Engineer: The target is an anti-sigma factor antagonist from an Acidobacteriota bacterium: MMQIEVIEDESQHVVIVGLSGRMDSSNSRAFEEKMVNLIQAGKTRMVVDCAQLQYISSAGLRVFLMAAKQLTMAKGKLILASLNDDVRQVFNLTGFSSIFQICDSREEAIRNHGD

The starting nanobody is: QVQLVESGGGLVQAGGSLRLSCAASGYTDSLERYGWFRQAPGKEREGVAAMFPGYGLPLYADSVKGRFTISRDKGKNTVYLQMDSLKPEDTATYYCAASDDPVAPPAEFQWGQGTQVTVSS

How does it sit?

Analyst: The structures and binding changes here are all computed predictions, not measurements. Numbering runs sequentially along each chain.

The binder's CDR2 covers a largely hydrophobic, helical surface: Phe52, Tyr55 and Leu57 surround target Leu65, while Ala50 and Leu59 meet target Ile99. In CDR3, Asp101 forms a salt bridge with target Arg62, and Val103 lies against target Ser58, Leu61 and Arg62. Binder Arg33, in CDR1, and Pro106 reach target Thr94.

Engineer: What does F52P do? Phe52 rests on target Leu65, Phe96 and Ile99.

Analyst: It is predicted to weaken binding greatly, and no reliable pose emerges. Proline probably leaves the hydrophobic patch unfilled and may distort CDR2.

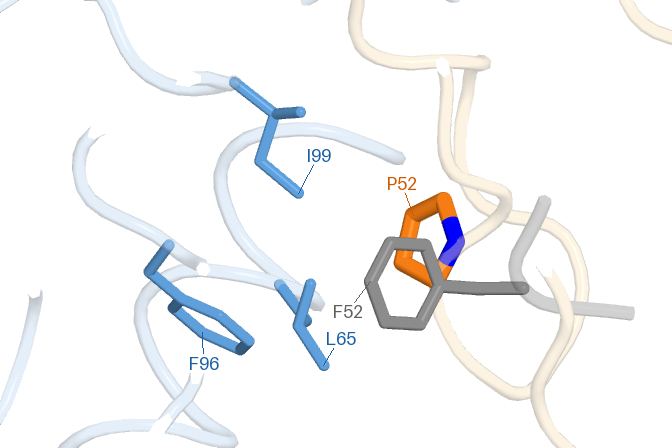
F52P laid onto the earlier pose, with the old side chain gray, the new one orange, and target Leu65, Phe96 and Ile99 blue. Each close-up shows one of several predicted models, with close polar atoms joined by dashes; the discussion ignores those that don't recur across predictions.

Engineer: And L57Y? That leucine touches target Leu65, Ala68 and Lys69.

Analyst: This variant is expected to be a much weaker binder. It cannot be placed with confidence; perhaps the ring is too bulky to lie against the helix.

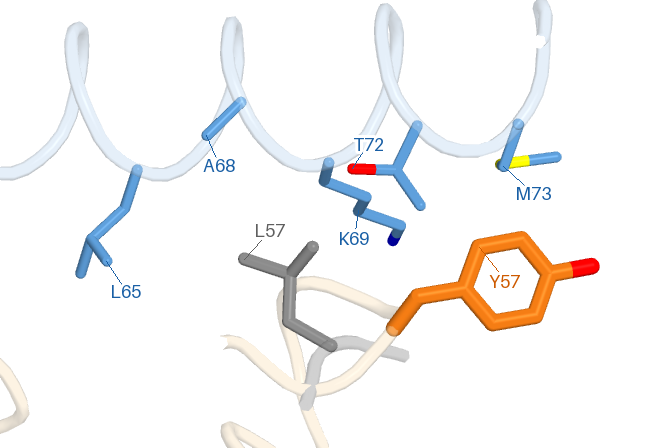
L57Y beside target Leu65, Ala68 and Lys69.

Engineer: What about Y55H/P102R/A104L? Tyr55 contacts target Leu65 and Met66. In CDR3, Pro102 grazes target Arg62, Leu65 and Phe96, and Ala104 grazes Thr94.

Analyst: Together they are predicted to weaken binding sharply, leaving the pose uncertain. An arginine near target Arg62 could be repelled, but no single edit can be blamed.

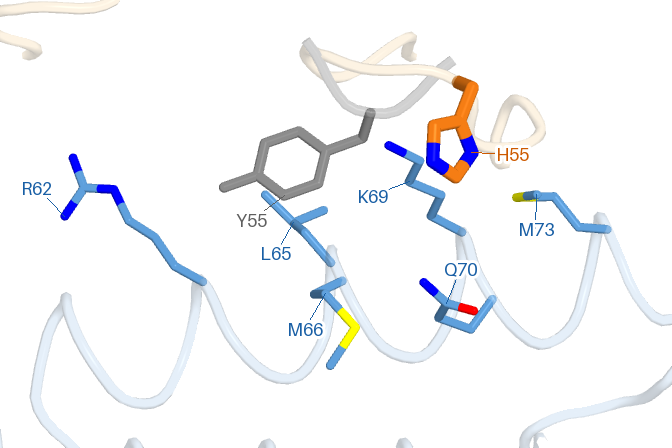
Y55H laid onto the earlier pose, near target Leu65, Met66 and Lys69.

Engineer: F52I/Y55K/P102A replaces both rings on target Leu65, plus that lightly touching proline. How does it fare?

Analyst: It is expected to be a far weaker binder, with no dependable pose. Losing aromatic cover over the helix is a plausible cause.

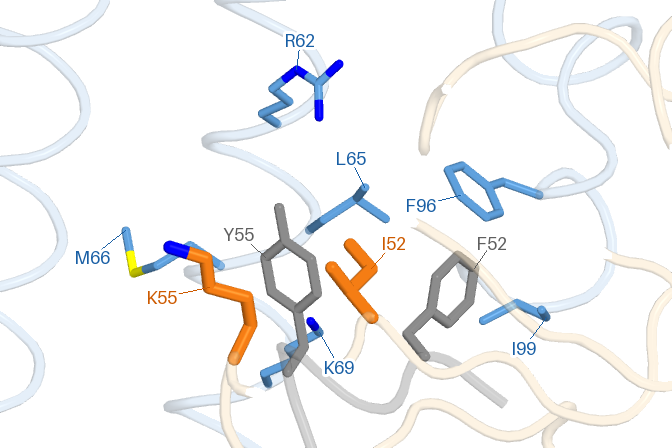
F52I/Y55K with target Leu65, Met66, Phe96 and Ile99.

Engineer: What happens with P58T, at a CDR2 position without lasting target contact?

Analyst: It is predicted to strengthen binding and becomes the incumbent. Threonine makes no steady contact either, and binder Leu57 loses target Lys69, so the contacts do not explain the gain.

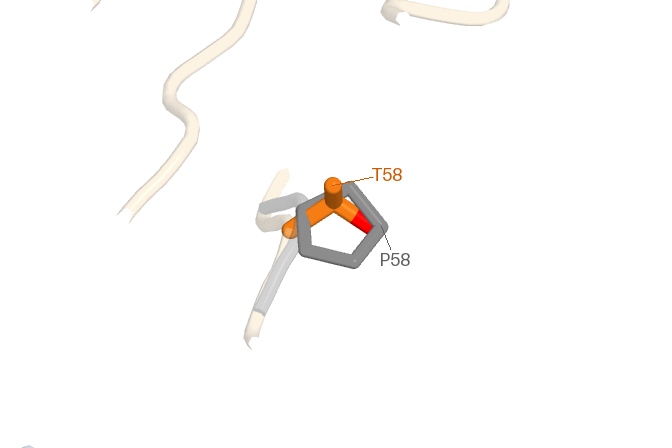
P58T, with no target residue close enough to draw.

Engineer: And F109R in CDR3? The phenylalanine has no stable contact with the target.

Analyst: The edit is predicted to weaken binding. Arg109 hydrogen-bonds to the backbone of target Thr94, but binder Arg33 loses target Phe96, and Pro106 trades target Thr94 for Leu93. The rearrangement may cost more than the bond returns.

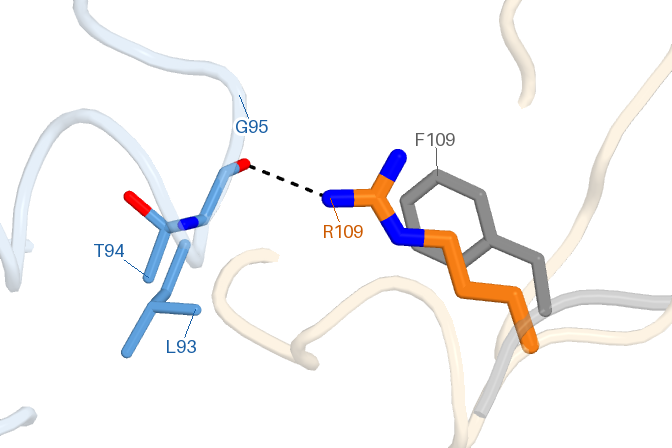
F109R near target Leu93, Thr94 and Gly95.

Engineer: In the incumbent, Pro102 leans on target Arg62. What does P102Y do?

Analyst: A much weaker binder is expected. Tyrosine hydrogen-bonds to Arg62 and touches target Leu65, but Arg62 loses its salt bridge to binder Asp101 and its contact with Val103. The ring seems to displace better partners.

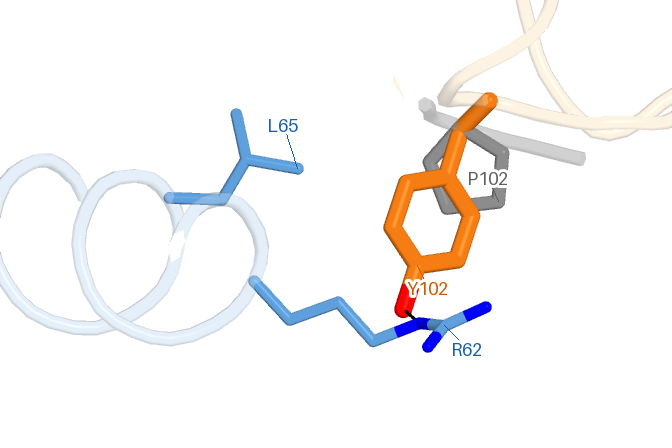
P102Y with target Arg62 and Leu65.

Engineer: How about R33A/E108D/F109R? Arg33 bonds to the target's Thr94 backbone and touches Phe96; the two CDR3 residues make no steady contact.

Analyst: This combination is predicted to weaken binding greatly. Arg109 bonds to Thr94, but Ala33 and Asp108 hold nothing, and binder Phe52 loses target Phe96. The new arginine apparently cannot offset the losses.

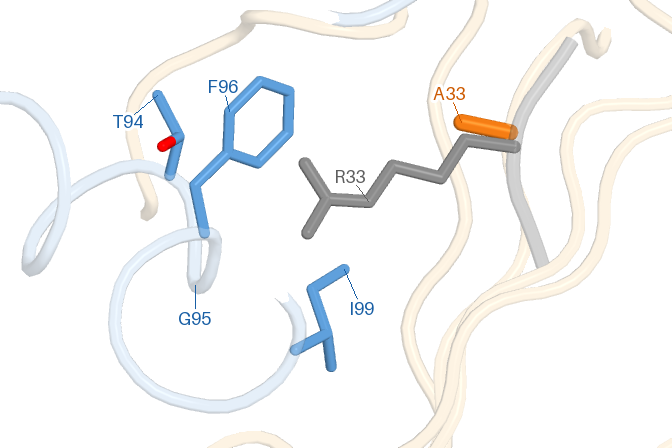
R33A near target Thr94, Gly95 and Phe96.

Engineer: And R33Y alone, replacing that same partner of target Thr94 and Phe96?

Analyst: It is expected to be a weaker binder than the incumbent. Tyr33 finds no lasting contact, so the lost backbone bond probably goes uncompensated.

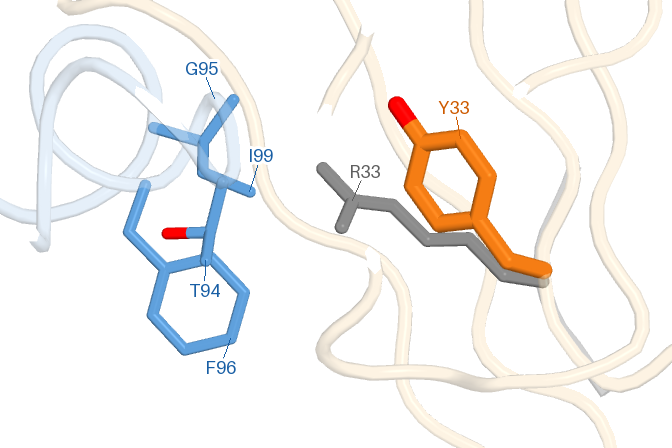
R33Y near target Thr94, Gly95 and Phe96.

Engineer: Tyr55 now lies against target Leu65, Met66 and Lys69. What comes of Y55D?

Analyst: Binding is predicted to weaken severely. Aspartate keeps only Lys69, and binder Phe52 loses target Phe96 and Ile99. A short, charged side chain likely suits this greasy surface poorly, even with a lysine nearby.

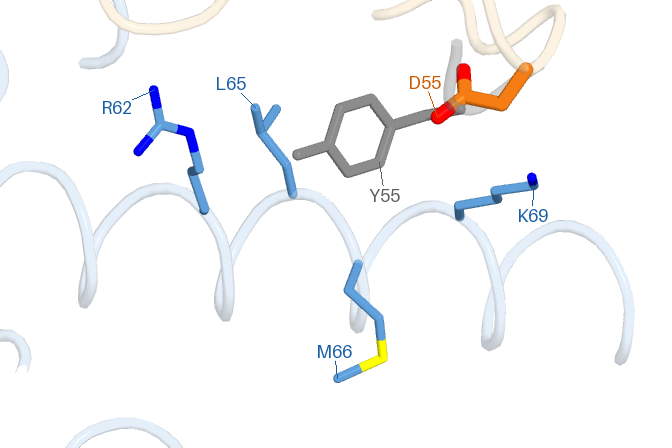
Y55D beside target Leu65, Met66 and Lys69.

Engineer: What about P105L/P106K/F109R in CDR3? Pro105 brushes target Leu93 and Thr94, Pro106 rests on Thr94, and Phe109 has no steady partner.

Analyst: It is predicted to strengthen binding greatly, and all three edits join P58T in the incumbent. Leu105 meets target Leu93. Lys106 hydrogen-bonds to the target's Asn92 backbone, pairs backbone to backbone with Leu93, and touches Leu93 and Gly95. Arg109 bonds to the backbone of target Thr94, and Arg33 adds a bond to that of Gly95.

Proline lacks a backbone NH, so replacing it may permit this pairing. F109R alone was unfavorable, which suggests the gain needs one or both proline replacements.

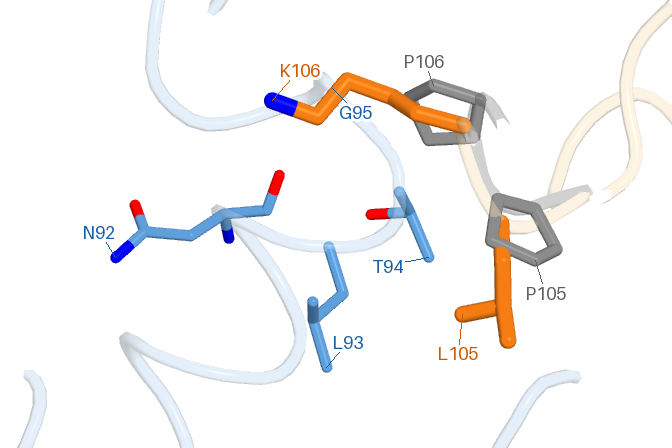
P105L/P106K along target Asn92, Leu93, Thr94 and Gly95.

Engineer: And Y55W, where tyrosine currently touches target Leu65 and Met66?

Analyst: That variant is expected to be a far weaker binder. Tryptophan also reaches target Arg62 and Lys69, but binder Phe52 loses target Phe96. The larger ring may unsettle its neighbor.

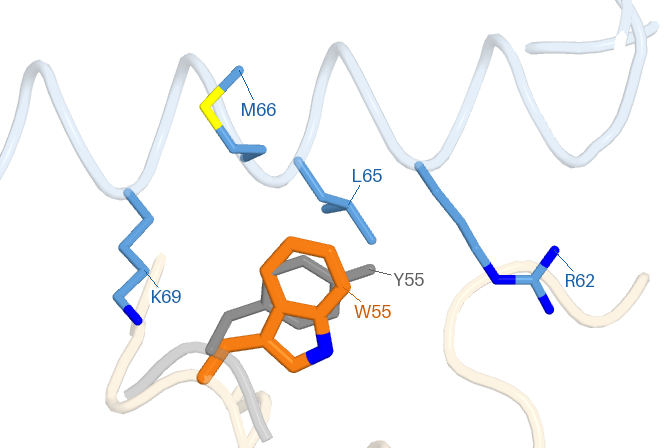
Y55W with target Arg62, Leu65, Met66 and Lys69.

Engineer: What does R33Y do on this incumbent? Arg33 bonds to the backbone of target Thr94 and Gly95 and touches Phe96.

Analyst: Here it is predicted to strengthen binding, and it is carried forward. Tyr33 still has no steady contact, but binder Val103 gains target Phe96 and Lys106 gains Thr94, while Ala50 loses target Ile99. With the remodelled CDR3 holding that stretch of backbone, Arg33 may be dispensable, and replacing it may let the loop settle closer.

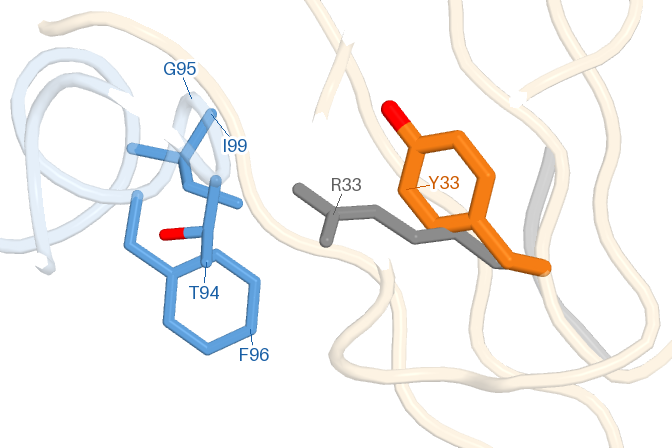
R33Y beside target Thr94, Gly95, Phe96 and Ile99.

Engineer: How does Y55L/L59I/L105I fare? Tyr55 covers target Leu65 and Met66, Leu59 meets target Ile99 and Phe100, and Leu105 meets target Leu93.

Analyst: It is predicted to weaken binding. Both isoleucines keep those partners, while Leu55 swaps Met66 for target Lys69 and binder Phe52 loses Ile99. That hints at position 55, although the edits are not separated.

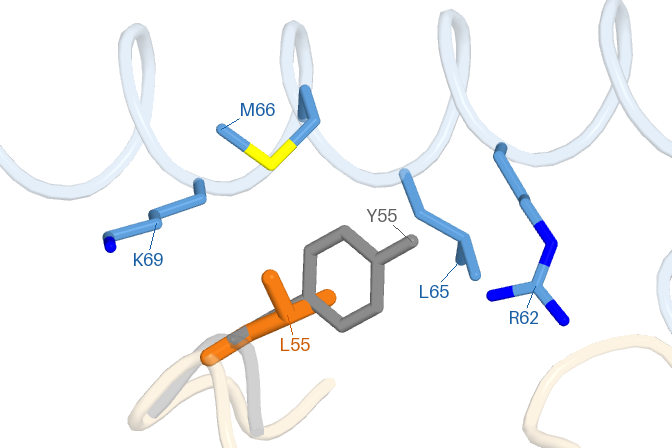
Y55L near target Leu65, Met66 and Lys69.

Engineer: And K106G? Lys106 bonds to target Asn92 and Leu93 and lies along Leu93, Thr94 and Gly95.

Analyst: A weaker binder is expected. Glycine retains only the backbone pairing with Leu93, suggesting that lysine offers more than the mere absence of proline.

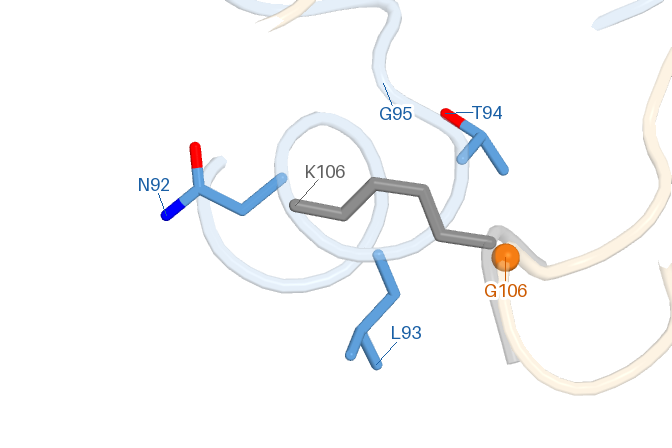
K106G with target Asn92, Leu93, Thr94 and Gly95.

Engineer: What about F52I/L57S/A104K? Phe52 sits on target Leu65, Phe96 and Ile99, Leu57 touches target Leu65 and Ala68, and Ala104 skims target Thr94.

Analyst: These edits are predicted to weaken binding greatly, and the pose shifts. Ile52 meets target Arg62 and Leu65, Ser57 only brushes the helix, and Lys104 has no steady partner. Binder Tyr33 and Phe37 gain target Thr94, but the Asp101 salt bridge breaks. Shrinking two hydrophobic side chains may unseat CDR2.

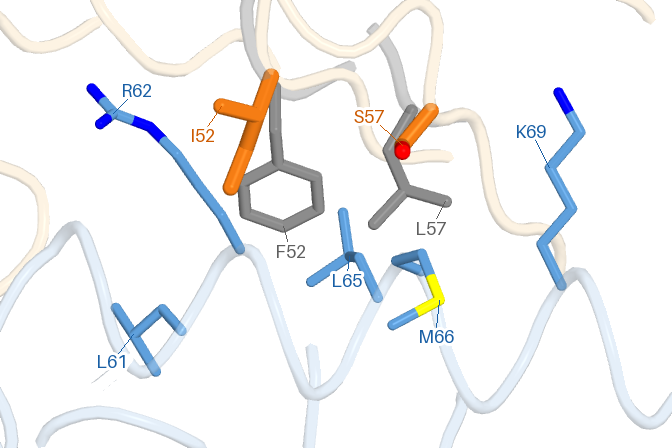
F52I/L57S, with the old binder laid onto the new pose, near target Arg62, Leu65, Met66 and Lys69.

Engineer: Which design comes out best?

Analyst: The one carrying R33Y/P58T/P105L/P106K/F109R, which has a confidently modelled interface and is expected to be a much stronger binder than the start: QVQLVESGGGLVQAGGSLRLSCAASGYTDSLEYYGWFRQAPGKEREGVAAMFPGYGLTLYADSVKGRFTISRDKGKNTVYLQMDSLKPEDTATYYCAASDDPVALKAERQWGQGTQVTVSS

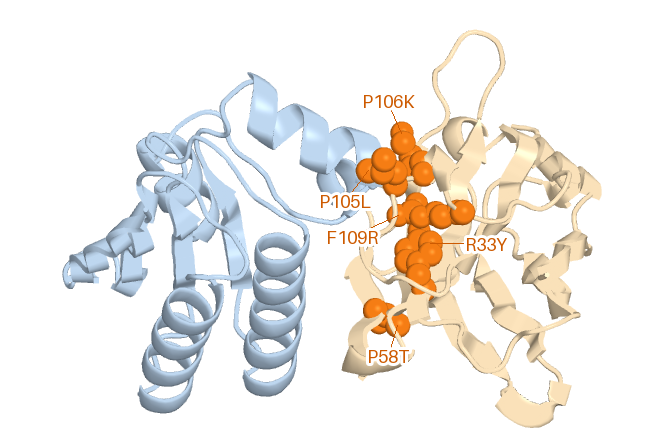
The final complex, with the target pale blue, the binder pale orange and side chains that differ from the start as orange spheres.

Engineer: So what does this target want from a binder?

Analyst: The predictions favor closely fitted hydrophobic side chains in CDR2: Phe52 on target Leu65, Phe96 and Ile99, Tyr55 and Leu57 around Leu65, and Leu59 on target Ile99 and Phe100. Around target Arg62, they favor acidic Asp101 with compact Pro102 and Val103.

Along target Asn92 to Gly95, they favor hydrogen bonds to the backbone from Lys106 and Arg109, with nonpolar Leu105 alongside. Tyr33 helps only with that loop in place, and Thr58 helps for no evident reason.

They argue against shrinking Phe52, enlarging Leu57, making position 55 charged or bulkier, crowding the salt bridge, or stripping the side chain from position 106. Added contacts often fail to pay when they disturb those already there.